# Designing a minibinder against a HerA-ATP synthase barrel domain protein

The target is a HerA-ATP synthase barrel domain protein from an unclassified Candidatus Dependentiae organism.

Target sequence: MTNKHPSSTSNTNSKAFAEIIESSLDKSTAQCWEWDNLPLFGSVISFSSSPDIVTLGCVTHVTTGSMDPMRYPYPYKKTEAELRQEQPQIFEFLKTTFTIQMLGQIHQTPNNHNILYMTPLQPAKIHTFVEYTPPHLVHLFFQKPDYLHVLFAHATNLYNIDELLLALNYQLLEKKLISPETIRNLCQTFSLLTGNDYRRLKLFLSRIQSFL

Starting binder sequence: MIEELRQALLEQDFDRVDEILEQMHNNARREVEDDYKNGLIDDSEFERFMSEANEAMNAALQPLNLMLIEQILFG

Predicted complex (target, then binder):
């Protein structure tokens, strides 16, 4: 009796894993659909702001815990495998949220991509789907260090920008999405934005060197 | 101090680089710290002069930023 139409495409959901539950101009909070499918600190995520505009951000904070303060996790002294076998219901109360610091937008026109390294003009809409950014867009966006201007404009006491930059660029290098030339340009821009603080630059360089 | 730092970077003697940078930092701050200790400047002047000394040192080191980046990352 019931006639079910096949799903149209999986394209919109193939890379999506979370949705925005809170927004301001430069930051959003998103909740993962599955509590254990979560982004790394410093990873690149994105969402469509309009049909032609993709907003990119990086993950600055990730928290996993109980949905319900009355159902706080108990330390059972069991492995995850044991718990999933013996008490699988305890995982149903977990949630994961993460903070997105916006870095800029890619404006997609029929003939090219135009990158704007600026704070979004509007907060991201609540319930917007968040995805791991496709590698070709990550590659395009991170060829220039200009996103540092956005990061430094929104620096807060809630995270260390140097740590965020290390985590981000480690992942970009590991995935071969940026080159050593990109790191050189990043470090030059970092030096200028930190007021030419030679000691801070030296420390930052020594830490980057550890994963080149 | 700048020429000595440049030479240490060319030789990739990073222990010496660290020594020279520490000396430069200490020298830039010492005179202001001594004046404050001796009561020659007040709290407001101390903060301003420390900031100015750091900014002057950072400006003097700026031409070496590209060299430092190259030597540490790619040397």
């Amino acid at each position: 009796m019931t006639n079910k139409h096949p799903s149209s495409t999986s394209n919109t959901n193939s890379k999506a894993f979370a949705e925005i539950i809170e927004s301001s101009l430069d930051k959003s909070t998103a909740q993962c659909w599955e509590w254990d499918n979560l982004p790394l600190f410093g990873s690149v995520i994105s969402f469509s702001s309009s049909p032609d505009i993709v907003t990119l951000g990086c993950v600055t904070h990730v928290t996993t815990g109980s949905m319900d303060p009355m159902r706080y996790p108990y330390p059972y002294k069991k492995t995850e495998a044991e718990l999933r076998q013996e008490q699988p219901q305890i995982f149903e109360f977990l949630k994961t949220t993460f903070t997105i610091q916006m870095l800029g937008q890619i404006h997609q026109t029929p003939n090219n991509h135009n990158i704007l390294y600026m704070t979004p003009l509007q907060p991201a809409k609540i319930h917007t789907f968040v995805e791991y950014t496709p590698p070709h867009l990550v590659h395009l966006f991170f060829q220039k260090p200009d996103y540092l201007h956005v990061l430094f404009a929104h620096a807060t006491n809630l995270y260390n920008i140097d740590e965020l930059l290390l985590a981000l660029n480690y992942q970009l290098l590991e995935k071969k999405l940026i080159s050593p030339e990109t790191i050189r340009n990043l470090c030059q821009t970092f030096s200028l934005l930190t007021g030419n603080d030679y000691r801070r630059l030296k420390l930052f360089l020594s830490r980057i060197q550890s994963f080149l | 101090m700048i020429e000595e730092l440049r030479q240490a970077l060319l030789e990739q003697d990073f222990d010496r680089v660290d020594e020279i940078l520490e000396q430069m930092h200490n020298n830039a701050r010492r005179e202001v710290e001594d004046d404050y200790k001796n009561g020659l400047i007040d709290d407001s002047e101390f903060e301003r002069f420390m900031s100015e000394a750091n900014e002057a040192m950072n400006a003097a080191l700026q031409p070496l930023n590209l060299m430092l980046i190259e030597q540490i990352l790619f040397g």

Every complex described here is a computed model, and every binding outcome is a prediction rather than a measurement.

## Design 1: N65T + I72N

Were the binder to take on N65T + I72N, the predicted result would be weaker binding. In its third helix, Asn65 hydrogen-bonds to the target's Ser191 and touches Leu201, while Ile72 rests on the target's Leu205 and makes a backbone hydrogen bond to Gln209. The variant has no reliable pose. Threonine may be too short, or asparagine too polar beside a leucine. The starting binder remains the parent sequence.

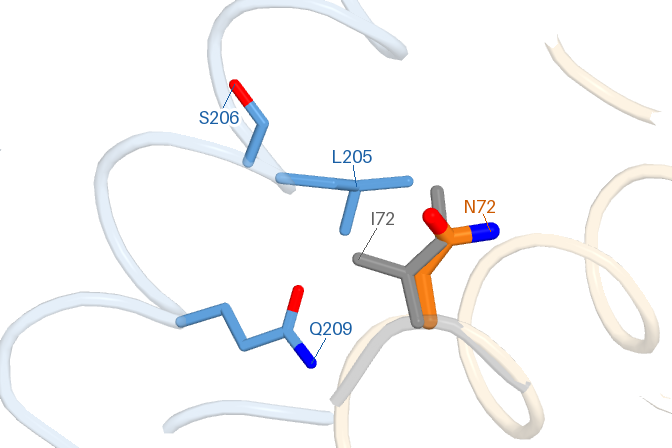
I72N near the target's Leu205, Ser206 and Gln209, with the old side chain gray, the new one orange and target residues blue. Only one of the repeated predictions is pictured each time, with dashes for its possible hydrogen bonds; the text counts only contacts that most of the models share.

## Design 2: H25W + L66N

With H25W + L66N engineered in, the target is expected to find the binder an essentially unchanged partner. Trp25, in the second helix, leans on the target's Arg199 as histidine does. Asn66 only grazes the target's Gln188, where leucine sits snugly, so that contact seems dispensable. Neither change is kept.

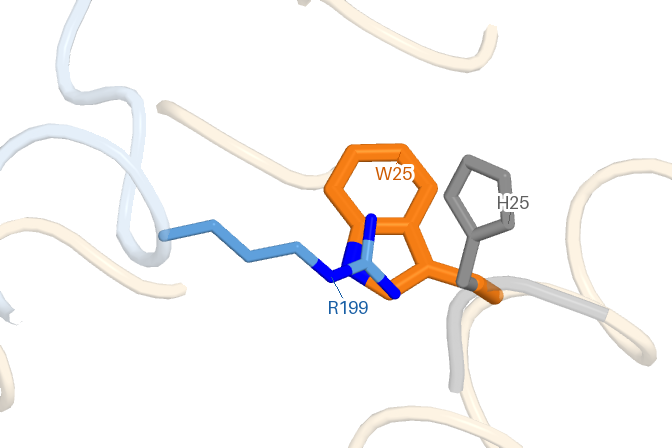
H25W beside the target's Arg199, with the old binder laid onto the new pose.

## Design 3: N54D + Q62F + L66Q

Against the parent sequence, N54D + Q62F + L66Q roughly ties on predicted affinity. Position 54 makes no lasting contact either way, Phe62 inherits glutamine's contact with the target's Asn196, and Gln66 trades packing for a hydrogen bond to the target's Gln188. These look like even exchanges, and the parent sequence stands.

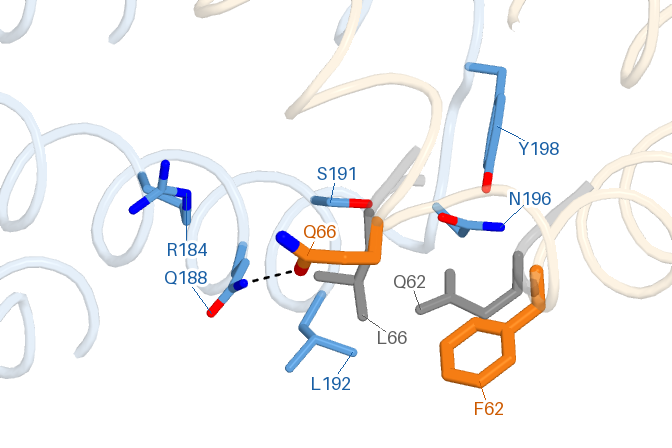
Q62F and L66Q with target residues including Gln188, Leu192 and Asn196.

## Design 4: L64R

L64R is likely a setback for predicted binding. Leu64, in the third helix, has no steady hold on the target, yet with arginine there the complex cannot be modeled with confidence. The contacts don't explain this, though leucine may help support the binder's own fold. It stays.

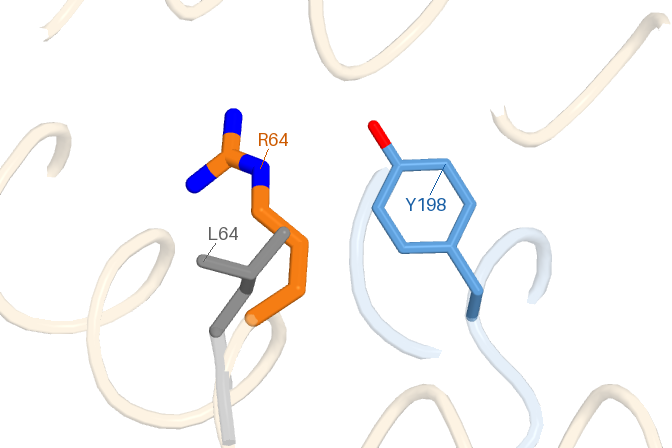
L64R near the target's Tyr198.

## Design 5: V17A + Q62Y

Were the binder to acquire V17A + Q62Y, the models point to improved binding. Tyr62 keeps glutamine's contact with the target's Asn196 and also covers Leu192, a good hydrophobic partner for a ring. Ala17, in the second helix, brushes the target's Tyr198, which valine does not steadily reach. The binder's Phe14 also gains contact with Lys202, and its Asn65 hydrogen-bonds to the Asn196 backbone. Either change could be responsible, and both enter the parent sequence.

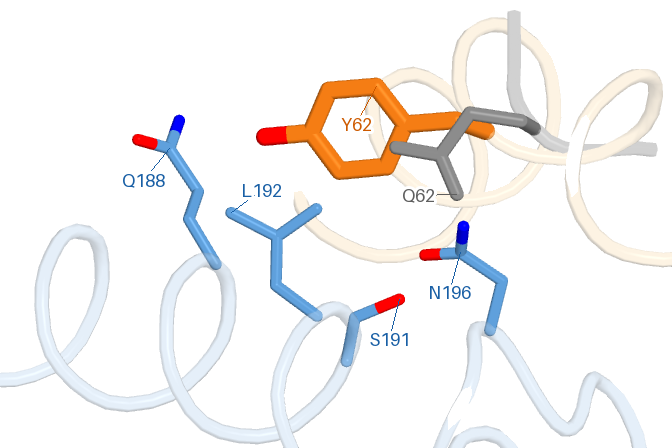
Q62Y with the target's Gln188, Ser191, Leu192 and Asn196.

## Design 6: F14Y + L68V

If F14Y + L68V is introduced, the target should find about the same partner, by prediction. Phe14 lies against the target's Lys202, whereas Tyr14 only skims it and Tyr198. Leu68 spans the target's Tyr198, Leu201, Lys202 and Leu205, but the shorter valine reaches only Tyr198, and the binder's Leu73 lets go of Ile208. The contacts alone would suggest a larger cost. Neither change is retained.

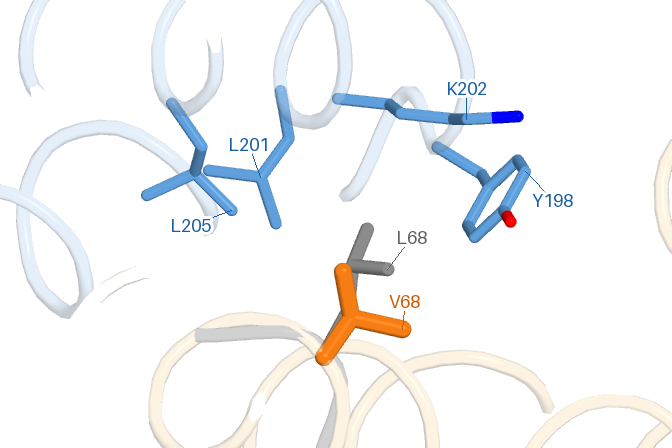
L68V facing the target's Tyr198, Leu201, Lys202 and Leu205.

## Design 7: L68V + I69V

Compared with the parent sequence, L68V + I69V loses on computed affinity. Val68 again holds only the target's Tyr198. Val69 keeps isoleucine's partners, the target's Cys187, Gln188, Leu201 and Leu205, with one less methyl group. The binder's Leu73 trades Ile208 for Cys187, and its Ile72 stops packing against Gln209. Since L68V is tolerated in design 6, trimming both neighbors plausibly leaves this hydrophobic patch underfilled. The pair is dropped.

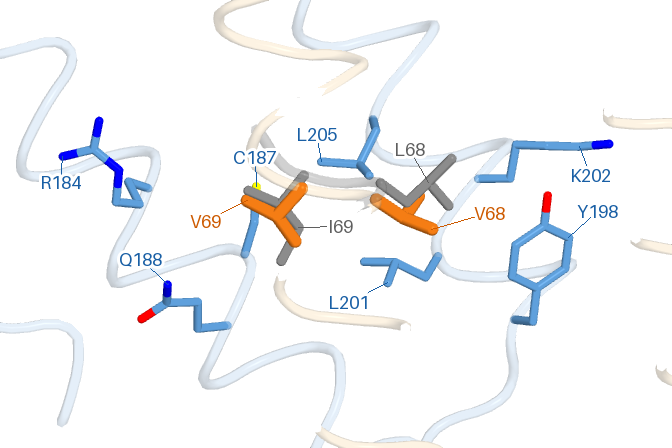
L68V and I69V with target residues including Cys187, Gln188, Tyr198, Leu201 and Leu205.

## Design 8: L21D + L68Y + I69Q

L21D + L68Y + I69Q is likely a major setback for modeled binding. The binder's Leu21 normally nestles against the target's Tyr198 and Arg199, and Leu68 and Ile69 both cover the target's Leu201 and Leu205. No convincing pose survives. Putting charge, bulk and an amide into these nonpolar contacts is probably too much, though the blame cannot be divided. None is kept.

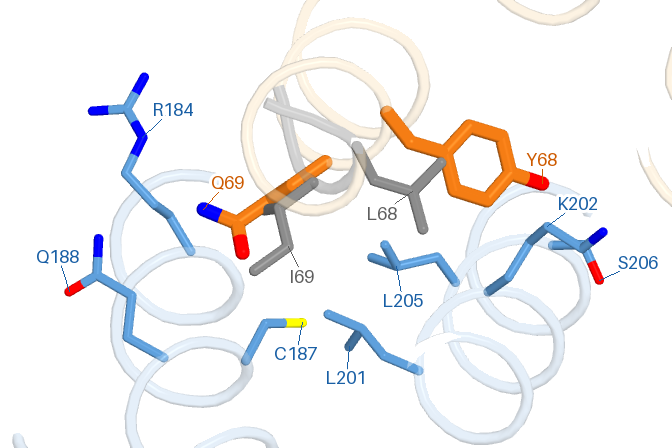
L68Y and I69Q with target residues including Cys187, Leu201, Lys202 and Leu205.

## Design 9: N65Y + I69T + E70R

Were the binder given N65Y + I69T + E70R, the expected result would be a large loss of binding. Its placement becomes uncertain, so any reasons are inferred. Tyrosine is unlikely to reproduce Asn65's hydrogen bonds to the target's Ser191 and Asn196, and threonine is smaller and more polar than Ile69. Arg70 puts a positive charge where glutamate forms a salt bridge with the target's Arg184. The parent sequence stays.

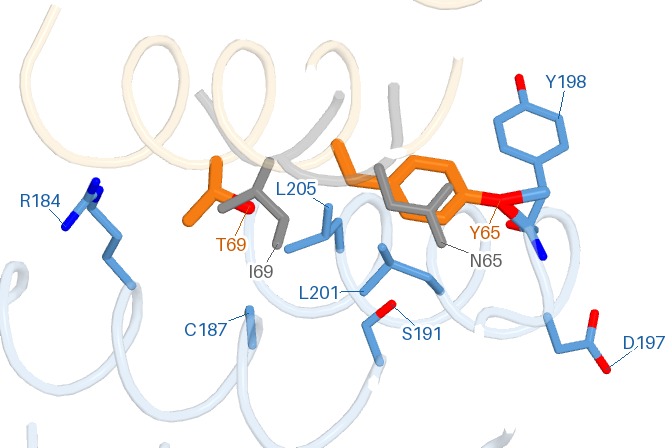
N65Y and I69T with target residues including Cys187, Ser191, Tyr198 and Leu201.

## Design 10: A53V + E55D + M67R

If A53V + E55D + M67R is engineered in, the target is predicted to find a much tighter partner. None of these third-helix positions steadily touches the target, before or after, so the effect appears indirect. The contacts shift elsewhere: the binder's Phe14 moves from the target's Lys202 to Tyr198, and its Asp15 gains hydrogen bonds to Tyr198, including through the backbone. The binder's Asp18 loses its salt bridge to Lys202, and Leu21 leaves Tyr198. No single change can be credited, and all three join the parent sequence.

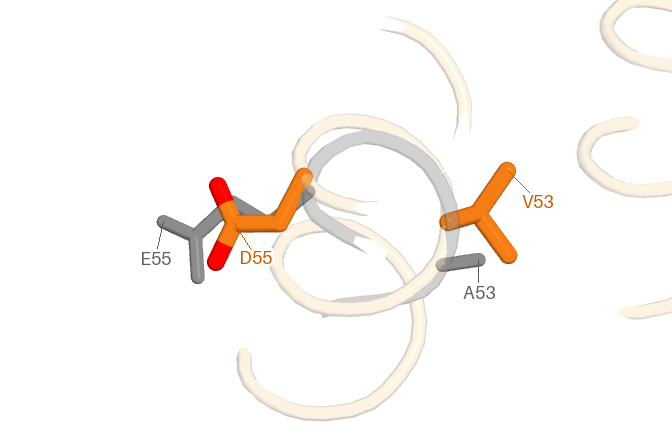
A53V and E55D, with the old binder laid onto the new pose and no target residue close enough to draw.

## Design 11: Y62S + I69L

Against the parent sequence, Y62S + I69L loses heavily on predicted affinity. The models no longer settle on a pose. Serine lacks the ring that covers the target's Leu192 and Asn196. Leucine matches Ile69 in size but branches differently, and may fit poorly among the target's Cys187, Gln188, Leu201 and Leu205. Both are discarded.

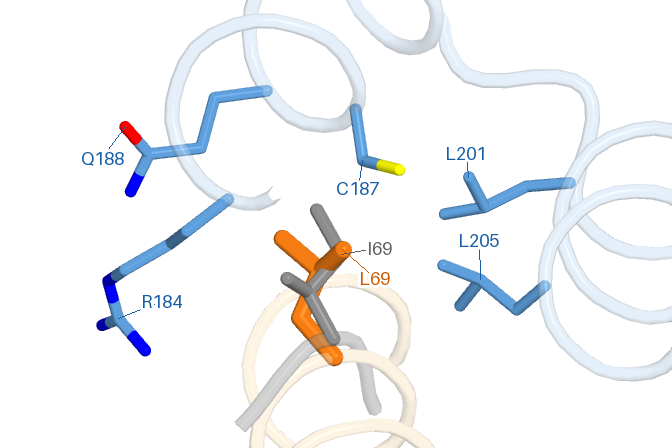
I69L with the target's Arg184, Cys187, Gln188, Leu201 and Leu205.

## Design 12: L61T + Y62S + L68W

L61T + Y62S + L68W is likely a step backward in computed binding. Position 61 switches from the target's Asn196 to Tyr198, and Ser62 keeps Asn196 but loses Leu192. Trp68 touches the target's Tyr198 and Lys202 but misses Leu201 and Leu205, perhaps too bulky to settle in. The binder's His25 engages Tyr198 and Arg199, while Phe14 and Asp15 release Tyr198. That a pose survives with Ser62 hints that I69L contributes to the loss in design 11. Nothing is carried forward.

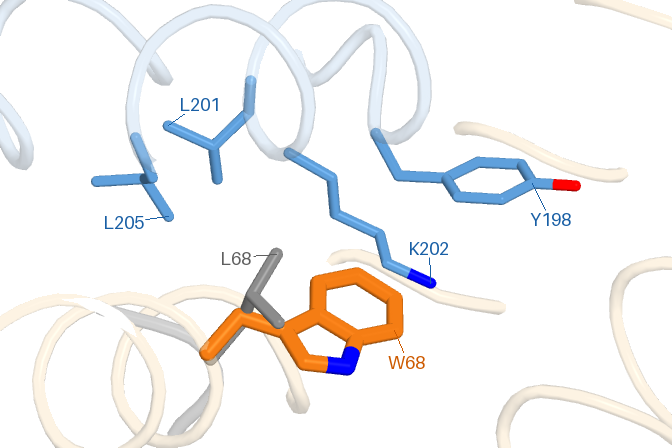
L68W facing the target's Tyr198, Leu201, Lys202 and Leu205.

## Design 13: I72P

Were the binder to take on I72P, predicted binding would fall sharply. Ile72 lies on the target's Leu205 and Gln209, with a backbone hydrogen bond to the latter, while proline only glances off Arg184 and Gln209. The binder's Ile69 and Leu73 also lose Leu205, and Glu70 loses its salt bridge to Arg184. Proline has no amide hydrogen and probably distorts the end of the third helix, dislodging its neighbors. Isoleucine stays.

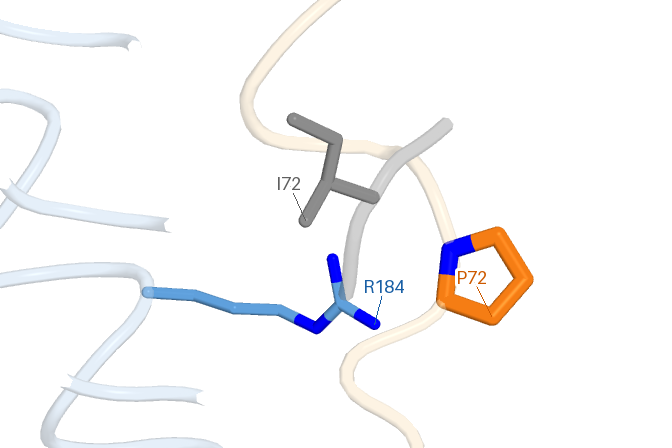
I72P near the target's Arg184, with the old binder laid onto the new pose.

## Design 14: D18F

If D18F is built in, the target is expected to find a tighter partner. Since design 10, the binder's Asp18 has been resting on the target's Tyr198 without its salt bridge to Lys202. Phenylalanine lies against both Tyr198 and Arg199, and the binder's Asp15 gains contact with Lys202. A flat ring plausibly suits tyrosine and arginine surfaces better than a carboxylate that has lost its partner. D18F joins the parent sequence.

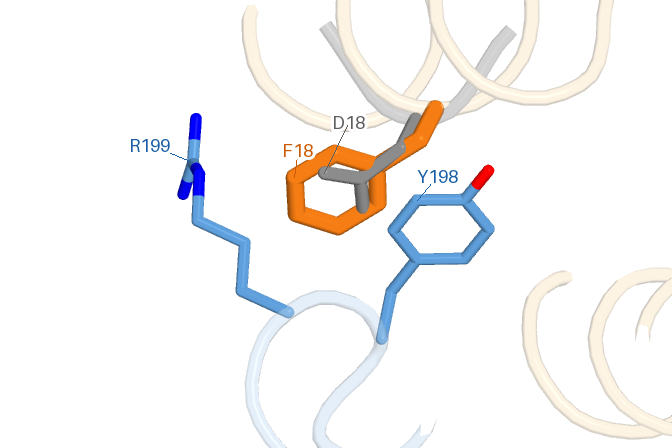
D18F against the target's Tyr198 and Arg199.

## Design 15: F14L + N26R + N54D

Beside the parent sequence, F14L + N26R + N54D about ties on modeled affinity. Leu14 gives up phenylalanine's packing against the target's Tyr198 but preserves the backbone hydrogen bond. Binder positions 26 and 54 make no persistent contact, and its Leu73 exchanges Ile183 for Gln209 and Leu212. The parent sequence is unchanged.

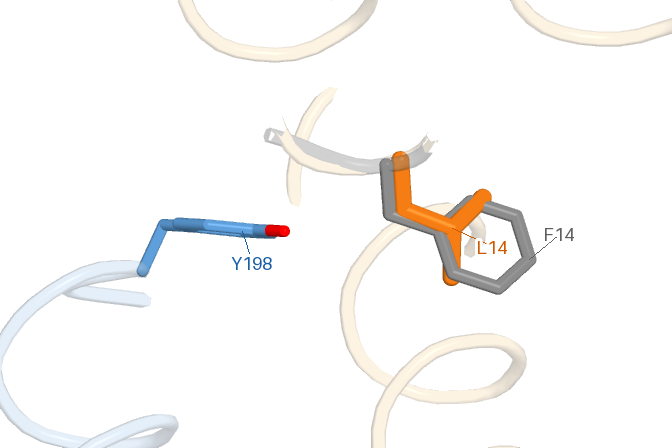
F14L beside the target's Tyr198.

## Design 16: F14L

F14L alone is likely a wash for predicted binding. Here Leu14 keeps both the packing and the backbone hydrogen bond to the target's Tyr198, so a ring seems unnecessary at this position. The binder's Leu73 shifts as in design 15, and its Asp15 stops packing on Lys202, at no evident cost. Phenylalanine is retained.

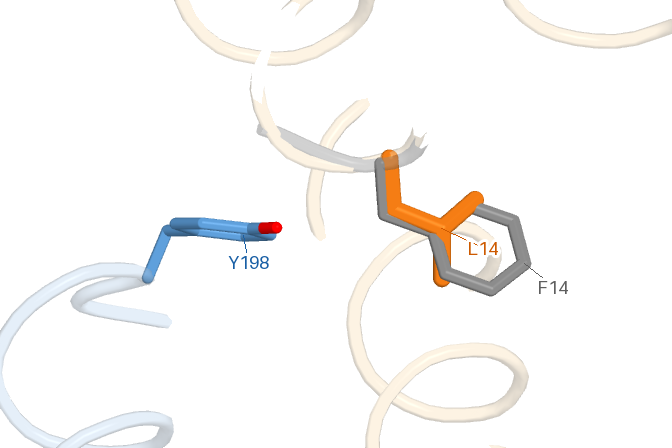
F14L, as a single change, next to the target's Tyr198.

## Design 17: Y36W

Were the binder to carry Y36W, the prediction is no real change in binding. Neither ring at this second-helix position makes steady contact with the target, so the swap has little to act on. The parent sequence keeps Tyr36.

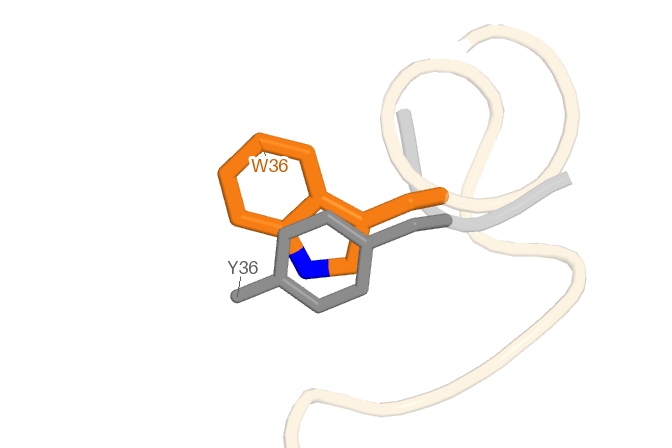
Y36W, with no target residue near enough to be drawn.

## Design 18: F18W + Y62M + N65L

If F18W + Y62M + N65L is engineered in, the target is predicted to find a looser partner. Trp18 still covers the target's Tyr198 and Arg199, but Met62 holds Leu192 without Asn196. Leu65 fits against the target's Asn196, Tyr198 and Leu201, yet its side chain cannot make asparagine's hydrogen bonds to Ser191 and the Asn196 backbone. The binder also loses Asn58's hydrogen bond to Asn196 and Glu22's salt bridge to Arg199. The thinner polar network is a plausible cause, and the changes are dropped.

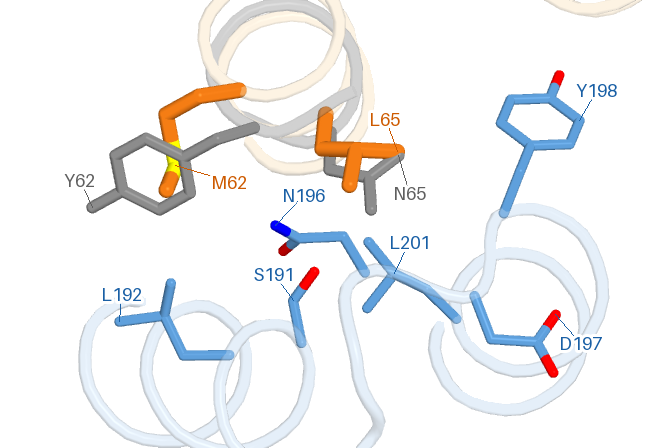
Y62M and N65L with target residues including Ser191, Leu192, Asn196 and Leu201.

## What this target wants from a binder

The best binder is design 14, which carries V17A + D18F + A53V + E55D + Q62Y + M67R. It is predicted to bind far better than the start, with a confidently modeled interface.

Final binder sequence: MIEELRQALLEQDFDRAFEILEQMHNNARREVEDDYKNGLIDDSEFERFMSEVNDAMNAALYPLNLRLIEQILFG

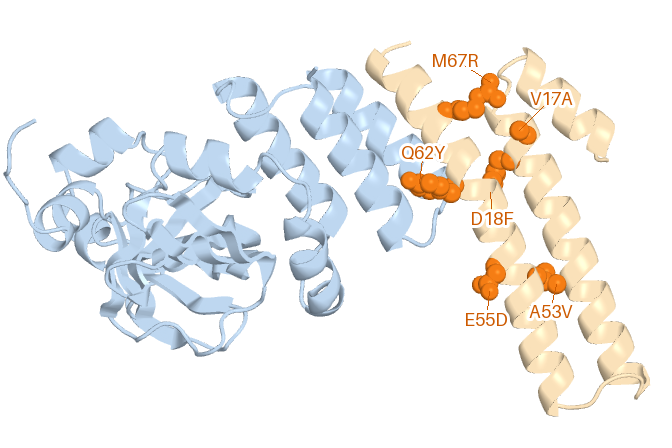
The final complex, with the target pale blue, the binder pale orange and side chains that differ from the start as orange spheres.

The predictions favor an aliphatic core on the binder's third helix, with Leu68, Ile69, Ile72 and Leu73 gathered around the target's Leu205. Every design that replaces Ile69 or Ile72 fares worse, though only I72P is tested alone. The models also favor a small hydrogen-bonding side chain, asparagine, at 65, tyrosine at 62 over the target's Leu192 and Asn196, and glutamate at 70 opposite its Arg184.

On the second helix, they favor phenylalanine at 18 against the target's Tyr198 and Arg199, flanked by the polar contacts of the binder's Asp15 and Glu22. Binder positions 14, 25 and 66 look forgiving. Residues without steady target contact can still matter, as the gain from A53V + E55D + M67R suggests.

The predictions argue against proline at 72, arginine at 64, and combinations that shrink the core, crowd it, make it polar or remove Asn65's hydrogen bonds.